The target was a PDC sensor domain-containing protein from Oligoflexus sp., with the sequence: MILQRLLPAFLWVMAILPFEARALDMTADQSKKLEVLIKQVNDWAKNPELVAAVRDYNSKGRASTQDMDQDKWATLTIMDPIVKDLRSNATAKFLQNKKSEVMSEGFVSGADGTKVGFLSKTSNWSHKGKPKHDEPMAGKTWIGQPEKDASTGLSQVQFALPILDAGQPIGSLVIGVAVNKL

The starting design was a 64-residue minibinder: SPNYDLIEEIDRIMDSGASPEQKERMLQQAEQEFERQHGPDGMDEQAREVLREALKIARRRQQQ

The predicted pose of the binder on its target:
């Protein structure tokens, strides 16, 4: 009787470990491939065309989005003209030309964390206040934890790099990586 | 890139003066040709999202 009651307690203790964290751990090989990818993407973050696009956005803004906020952003679809422009502009085309099959997401933010361009519509209009933007704005590479995408069931890890203009962070580049394709 | 070319074609179809019915047909034809060339799993997530939303819009406008 006591031994059978201890079996449920042992299972309960084992269950307190986060299942999602264990299920989403990357192998050593996947982590090494991610490091290689981050180095390759870092060369993109220095590309003069990308730097110029972010500099211009920081200086001039965009009339079509000057009054954008998160509530309005959440109502838009990928076919709304504002969103179509951001996924088809020069920055978006740069990302399209550079991306590989392992990259499930890509977006560029200006200094205020708002979107310059992307591969697909982001959930947030601005990432200011979030590590994926704030760390790059401090000149740092940020690497997130692997997370399962609830809509697809596929694991993704994000990383973010500073976009540097003469060594100064002026924006951020975020790439999402499908872990199963590493 | 084939996936980006498909996205551009979808946007061109939706920006055209074609009727909602014609747009749906053109989108379906573009999807079928892409799958013929690249296989049923060749379309990436970005292209699938654009196609899905375009089809939804074309179908909704047929109901108006």
């Amino acid at each position: 009787m006591i031994l059978q009651r201890l079996l449920p307690a042992f299972l309960w203790v084992m269950a307190i470990l986060p299942f999602e964290a264990r299920a989403l751990d990357m192998t050593a090989d996947q982590s090494k491939k991610l490091e290689v990818l981050i180095k390759q993407v870092n060369d993109w973050a220095k590309n003069p065309e990308l730097v110029a696009a972010v500099r211009d956005y920081n200086s001039k803004g965009r009339a079509s989005t000057q009054d954008m906020d998160q509530d309005k952003w959440a109502t838009l679809t990928i076919m709304d003209p504002i969103v179509k422009d951001l996924r088809s502009n020069a920055t978006a085309k740069f990302l399209q030309n550079k991306k590989s099959e392992v990259m499930s997401e890509g977006f560029v933010s200006g200094a205020d964390g708002t979107k310059v361009g992307f591969l697909s519509k982001t959930s947030n209009w601005s990432h200011k206040g979030k590590p994926k933007h704030d760390e790059p704005m401090a000149g740092k590479t940020w690497i997130g934890q692997p997370e399962k995408d609830a809509s697809t069931g596929l694991s993704q890890v994000q990383f973010a790099l500073p976009i540097l203009d003469a060594g100064q962070p002026i924006g951020s580049l975020v790439i999402g990586v499908a872990v199963n394709k590493l | 890139s084939p996936n980006y070319d498909l996205i551009e074609e979808i946007d061109r179809i939706m920006d055209s003066g074609a009727s909602p019915e014609q747009k749906e047909r053109m989108l379906q034809q573009a999807e079928q040709e892409f799958e013929r060339q690249h296989g049923p799993d060749g379309m990436d997530e970005q292209a699938r999202e654009v196609l899905r939303e375009a089809l939804k819009i074309a179908r909704r406008r047929q109901q108006q």

The site combined an exposed hydrophobic loop of the target, bearing Ile78 and Met79, with the basic residues Lys84, Arg87 and Lys99 and a surface around Gln96 and Leu119. The binder met it with helices 1 and 3 and the loop preceding helix 3. All structures and binding outcomes described here were computed rather than measured. Each mutant was compared with its parent, the best design at that point.

The first mutation, Val50→Trp, replaced a helix 3 residue that rested against target Ile78. The predicted result was a large loss of binding relative to the parent. No reliable binding arrangement emerged, suggesting that the indole was too bulky for the space beside the hydrophobic loop.

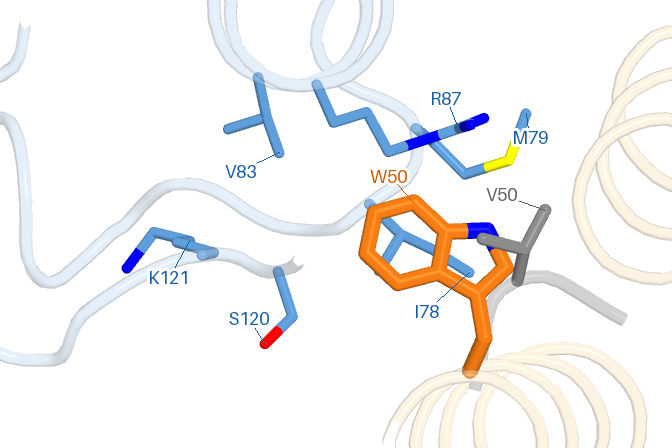
Val50→Trp, with the old side chain in gray, the new one in orange and target residues, including Ile78, Met79 and Arg87, in blue. These views use one predicted model apiece and draw its polar contacts as dashes; some don't hold up in repeat predictions, and the text doesn't count them.

Glu45→Pro removed a helix 3 carboxylate lying close to target Asp149. Modeling suggested that the binder gained affinity, and this mutant became the parent. Proline made no persistent target contact, although binder Glu49 acquired a hydrogen bond to target Ser120. Relief of charge repulsion was a likely cause, and proline is generally well tolerated at the start of a helix.

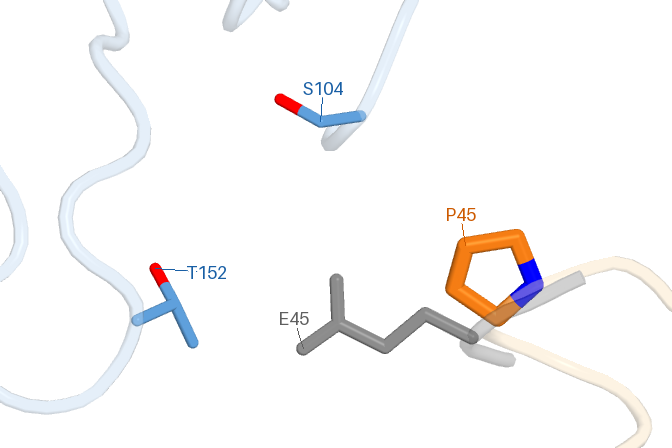
Glu45→Pro beside target Ser104 and Thr152.

Gln46→Ile altered the next residue, which hydrogen-bonded to target Lys99 and the Ser104 backbone and lay against Leu119. With isoleucine in place, predicted binding was much weaker. The new side chain touched the same residues without hydrogen bonding, and binder Tyr4, Asp11 and Glu49 lost their packing against target Lys93, Lys84 and Ile78, respectively. In this parent, nonpolar contact apparently could not replace the polar anchoring.

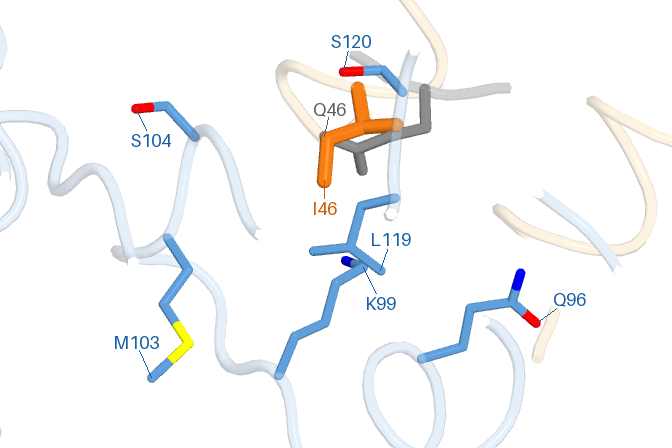
Gln46→Ile among target Lys99, Met103, Ser104 and Leu119.

Glu49→Asp shortened a helix 3 side chain that contacted target Ile78 and hydrogen-bonded to Ser120. The mutation seemed to leave modeled affinity intact, but was not kept. Aspartate only grazed those residues, which implied that the original contacts contributed little.

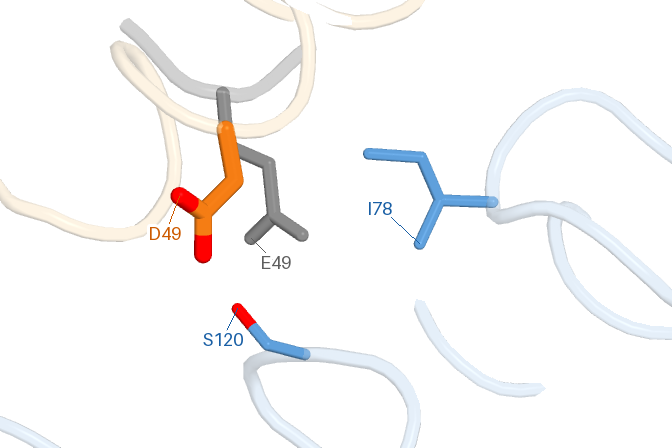
Glu49→Asp near target Ile78 and Ser120.

Tyr4→His changed a helix 1 ring lying against target Lys93 and Gln96. Engineered into the parent, it loosened predicted binding. Histidine retained only the Gln96 contact, and binder Gln46 lost its hydrogen bond to target Lys99, so the smaller ring may have supported this edge of the interface less well.

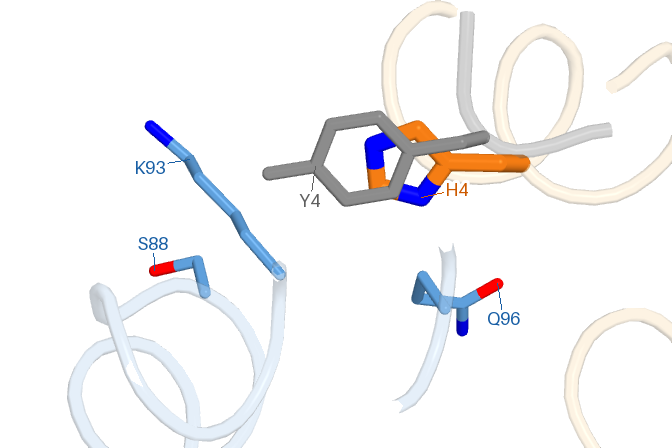
Tyr4→His with target Ser88, Lys93 and Gln96.

Val50→Phe again replaced the valine facing target Ile78. It shifted computed binding favorably and was carried forward. Phenylalanine reached both Ile78 and Arg87 of the target, and the binder settled into a different position. Its Gln46 now hydrogen-bonded to target Gln96 and the Leu119 backbone while merely packing against Lys99, and its Tyr4 and Asp11 lost their packing with target Lys93 and Lys84. A phenyl ring plausibly filled space that valine left empty and tryptophan overfilled.

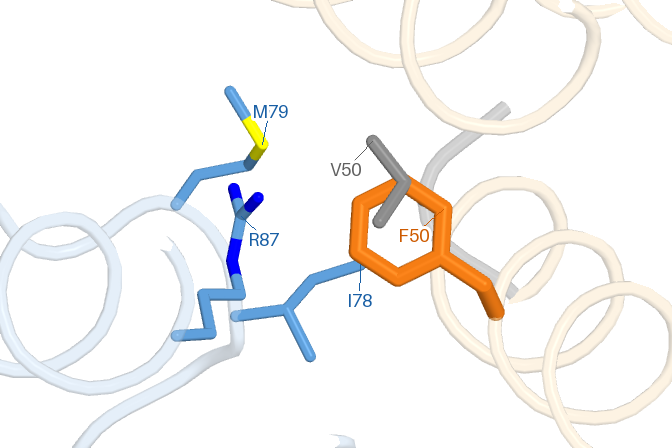
Val50→Phe beside target Ile78, Met79 and Arg87.

Met14→Lys placed a charge where helix 1 contacted target Met79. The computed outcome was a large loss of binding. The mutant could not be placed on the target with confidence, probably reflecting the cost of burying an ammonium group against a hydrophobic residue on an already basic surface.

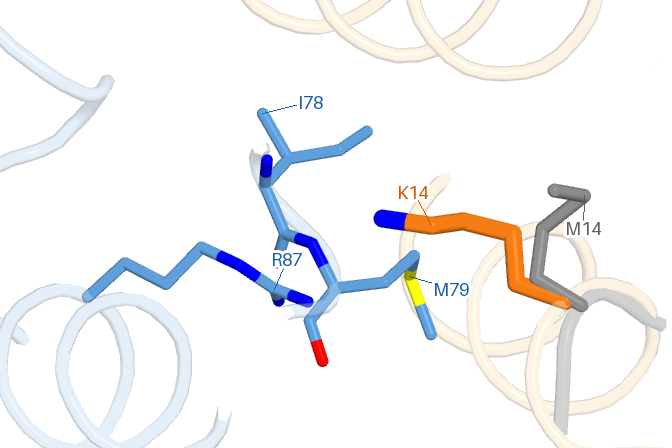
Met14→Lys, laid onto the parent's pose, with target Ile78, Met79 and Arg87.

Tyr4→Gln + Gln46→Ile + Glu49→Asn changed both contact helices. Tyr4 had touched target Gln96, Gln46 had engaged target Gln96, Lys99 and Leu119, and Glu49 had scarcely reached target Ser120. Modeling indicated a gain in affinity, and all three mutations entered the parent. Gln4 and Asn49 reproduced their predecessors' contacts, whereas Ile46 nestled against target Met103, Ser104 and Leu119. Binder Arg52 lost a hydrogen bond to the backbone of target Ser151. Since Ile46 had been unfavorable earlier, the repositioning that accompanied Phe50 may have given it a better hydrophobic seat, although its effect could not be separated from those of the other two mutations.

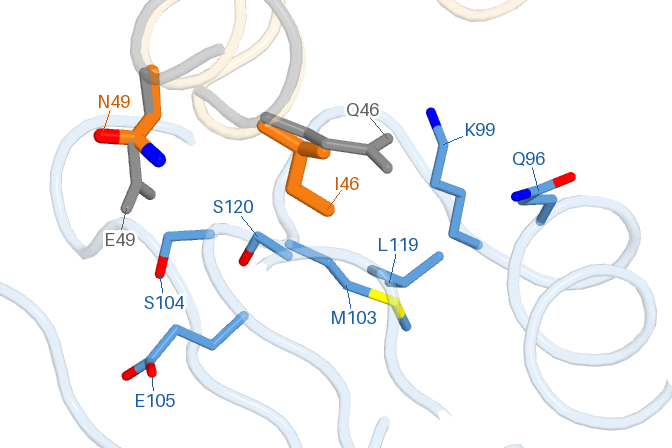
Gln46→Ile and Glu49→Asn with target Met103, Ser104, Leu119 and Ser120.

Asp44→Gly + Phe50→Ile + Glu53→Arg replaced a loop aspartate that formed a salt bridge with target Lys99 and touched Glu101, the ring contacting target Ile78 and Arg87, and a helix 3 glutamate resting on Ile78. With these in place, binding was predicted to be far weaker, and no well-defined complex formed. The missing salt bridge, the lost aromatic surface and the added positive charge could each have contributed.

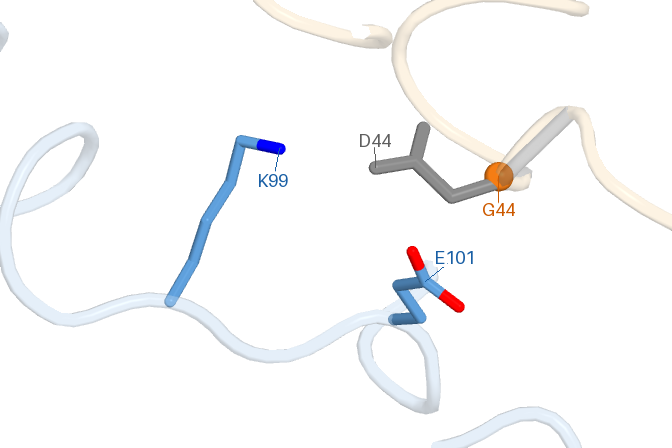
Asp44→Gly, laid onto the parent's pose, with target Lys99 and Glu101.

Gln32→Arg + Glu35→Lys + Met43→Ile affected two helix 2 residues and a loop residue, none in sustained contact with the target. The combination appeared to leave predicted affinity unchanged and was not retained. The new side chains likewise stayed clear of the target, which probably explained the tolerance, although binder Ile57 lost contact with target Ile78.

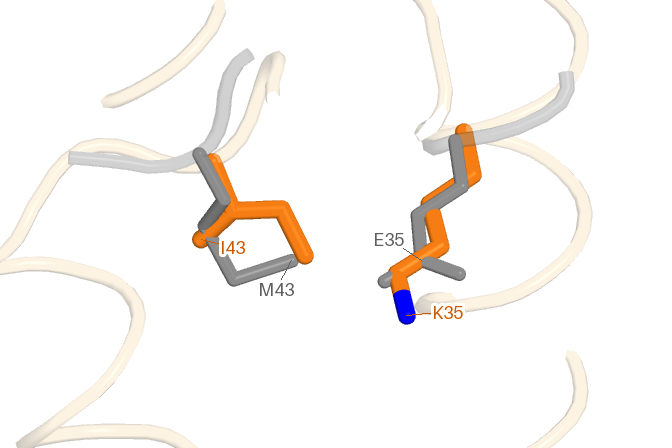
Met43→Ile and Glu35→Lys, with no target residue close enough to be drawn.

Gln4→Ala + Asp44→Glu + Glu53→Ala altered the binder's partners for target Gln96, for Lys99 and Glu101, and for Ile78, respectively. Introduced together, they greatly loosened modeled binding. Glu44 preserved the loop contacts, Ala53 still touched target Ile78, and binder Asn49 gained a hydrogen bond to the target Ser104 backbone, but Ala4 no longer reached the target. The two alanines may have buried less surface, though the contacts hardly explained so large a loss.

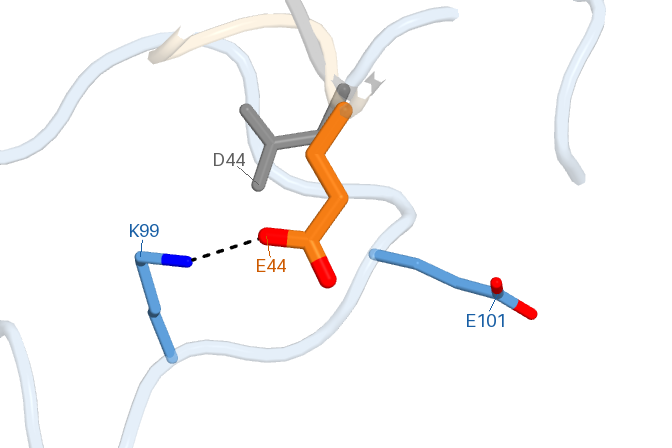
Asp44→Glu beside target Lys99 and Glu101.

Asp44→Pro + Pro45→Tyr + Arg52→Tyr replaced the partner of target Lys99, a proline that by now lay against target Met103, Ser104 and Lys181, and an arginine that skimmed target Ser151 and Thr152. The set shifted predicted binding unfavorably. Tyr45 touched target Ser104 and hydrogen-bonded to Asp149, and binder Gln4 bonded to target Lys99. However, Pro44 only brushed target Glu101, Tyr52 made no lasting contact, and binder Ile57 parted from target Ile78. The new hydrogen bonds apparently did not repay the lost salt bridge and packing.

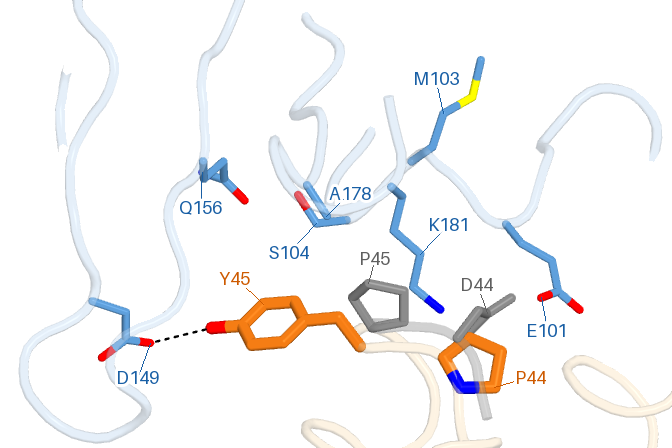
Pro45→Tyr and Asp44→Pro with target Glu101, Met103, Ser104, Asp149 and Lys181.

Gly42→Ala added a methyl group at a loop position that did not engage the target. The computed result was parity with the parent, which was retained. Alanine also made no stable contact, and the loop seemed able to accommodate it.

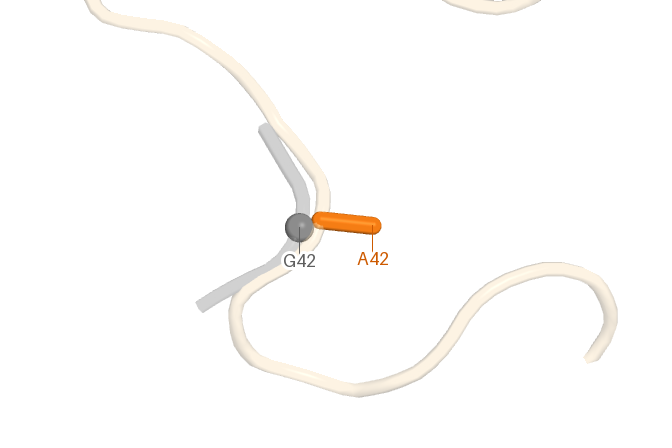
Gly42→Ala, with no target residue near enough to be shown.

Phe50→Asp exchanged the ring lying against target Ile78 and Arg87 for a carboxylate. Modeling suggested that the binder lost much of its affinity. Asp50 formed a salt bridge with target Arg87, but binder Asp11 switched from that arginine to target Lys84, and binder Ile57 lost contact with target Thr77. The new ion pair thus appeared merely to displace an existing one while sacrificing hydrophobic coverage of Ile78.

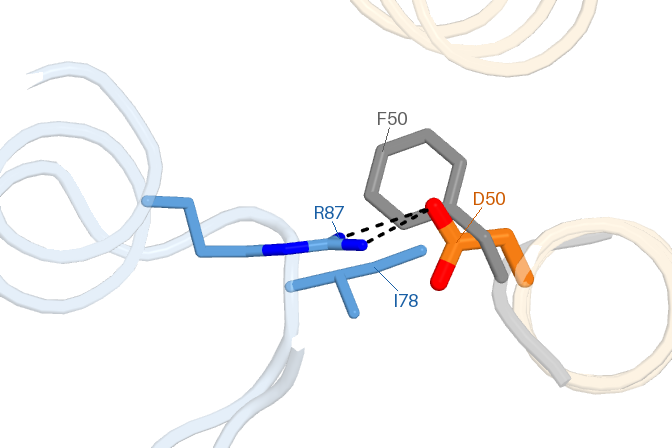
Phe50→Asp beside target Ile78 and Arg87.

Asp11→Glu + Met14→Gln + Asp15→Leu remodeled the face of helix 1, where the aspartates paired with target Arg87 and Lys84 and the methionine met target Met79. With these substitutions, expected binding was far weaker, and the binder found no dependable position. Leucine could not form a salt bridge, glutamine was more polar than methionine, and glutamate extended the charge outward, but their individual costs remained unresolved.

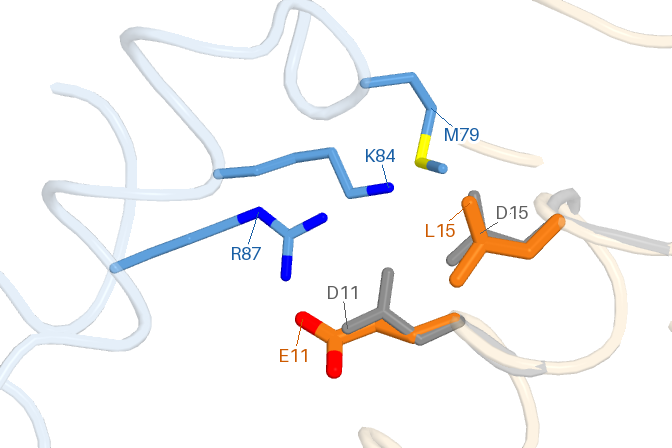
Asp11→Glu and Asp15→Leu, laid onto the parent's pose, with target Met79, Lys84 and Arg87.

Asp11→Asn + Pro45→Asp + Glu53→Asn changed the partner of target Arg87, the proline beside target Met103, Ser104 and Lys181, and a contact with target Ile78. The combination seemed to diminish computed affinity sharply, leaving no credible complex. Neutralizing position 11 presumably removed a salt bridge, while an acid at position 45 may have restored the repulsion from target Asp149.

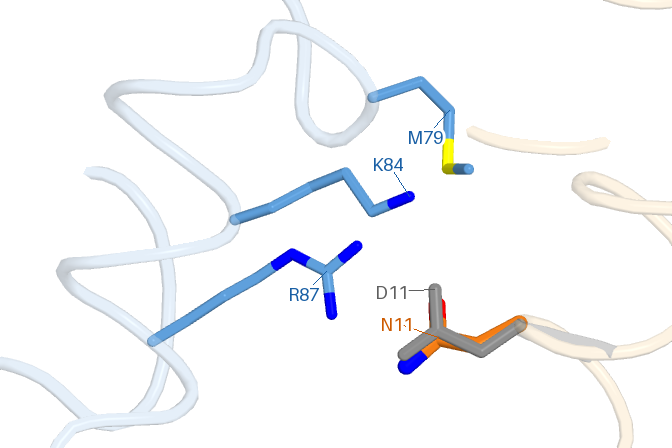
Asp11→Asn, laid onto the parent's pose, with target Met79, Lys84 and Arg87.

Arg60→Glu reversed the charge of a helix 3 residue with no regular target partner. Engineered into the parent, it preserved predicted binding and was not adopted. Glutamate found no partner either, consistent with a position outside the interface.

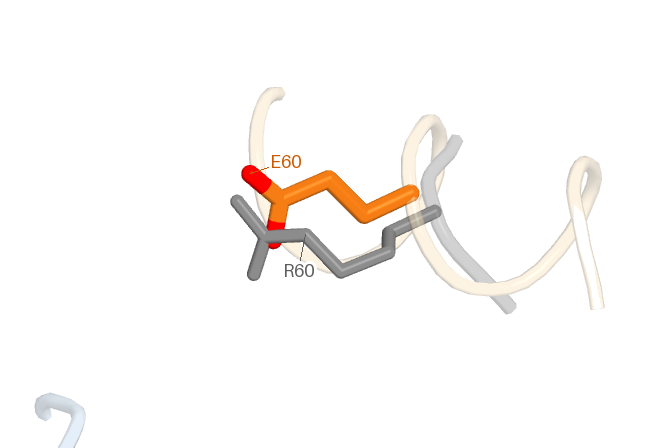
Arg60→Glu, with no target residue within drawing distance.

Glu53→Leu made a side chain resting on target Ile78 fully hydrophobic. The mutation shifted modeled binding very unfavorably, and no convincing bound arrangement remained. The parent's contacts did not explain this, although the carboxylate may have complemented the basic site or stabilized helix 3.

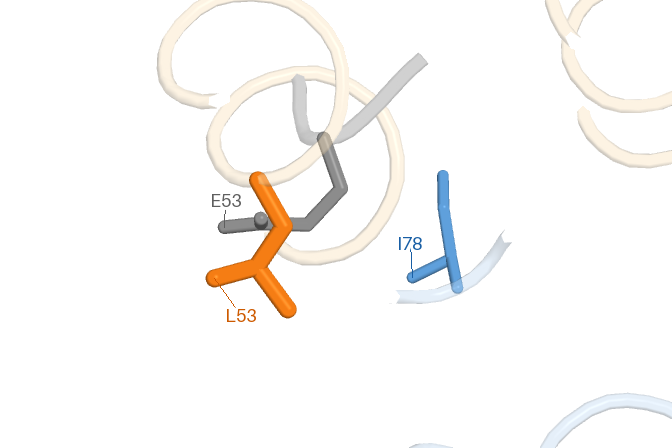
Glu53→Leu beside target Ile78.

The best design therefore carried Tyr4→Gln + Glu45→Pro + Gln46→Ile + Glu49→Asn + Val50→Phe. It was predicted to bind far better than the starting design, through a confidently modeled interface, and had the sequence: SPNQDLIEEIDRIMDSGASPEQKERMLQQAEQEFERQHGPDGMDPIARNFLREALKIARRRQQQ

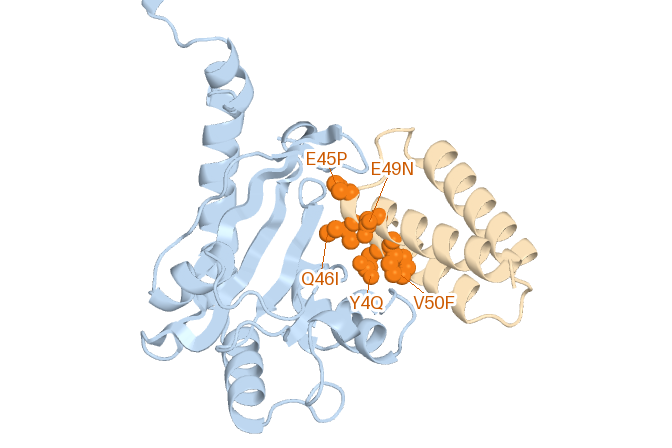
The final complex, with the target in pale blue, the binder in pale orange and the side chains that differ from the start as orange spheres.

Overall, the predictions favored a binder that covered the target's Ile78 and Met79 with Met14, Phe50 and Ile57, and flanked this patch with Asp11, Asp15 and Asp44, paired with target Arg87, Lys84 and Lys99. Support for those three acids came from their contacts and from combined mutants only. Position 50 was best served by phenylalanine, position 45 by proline rather than an acid, and position 53 by its original glutamate. Isoleucine at position 46, facing target Met103 and Leu119, was favored only in the company of Phe50, Asn49 and Gln4, the last of which maintained contact with target Gln96. The models disfavored tryptophan or aspartate at position 50, lysine at 14, histidine at 4 and leucine at 53, while the mutations away from the interface brought no predicted benefit.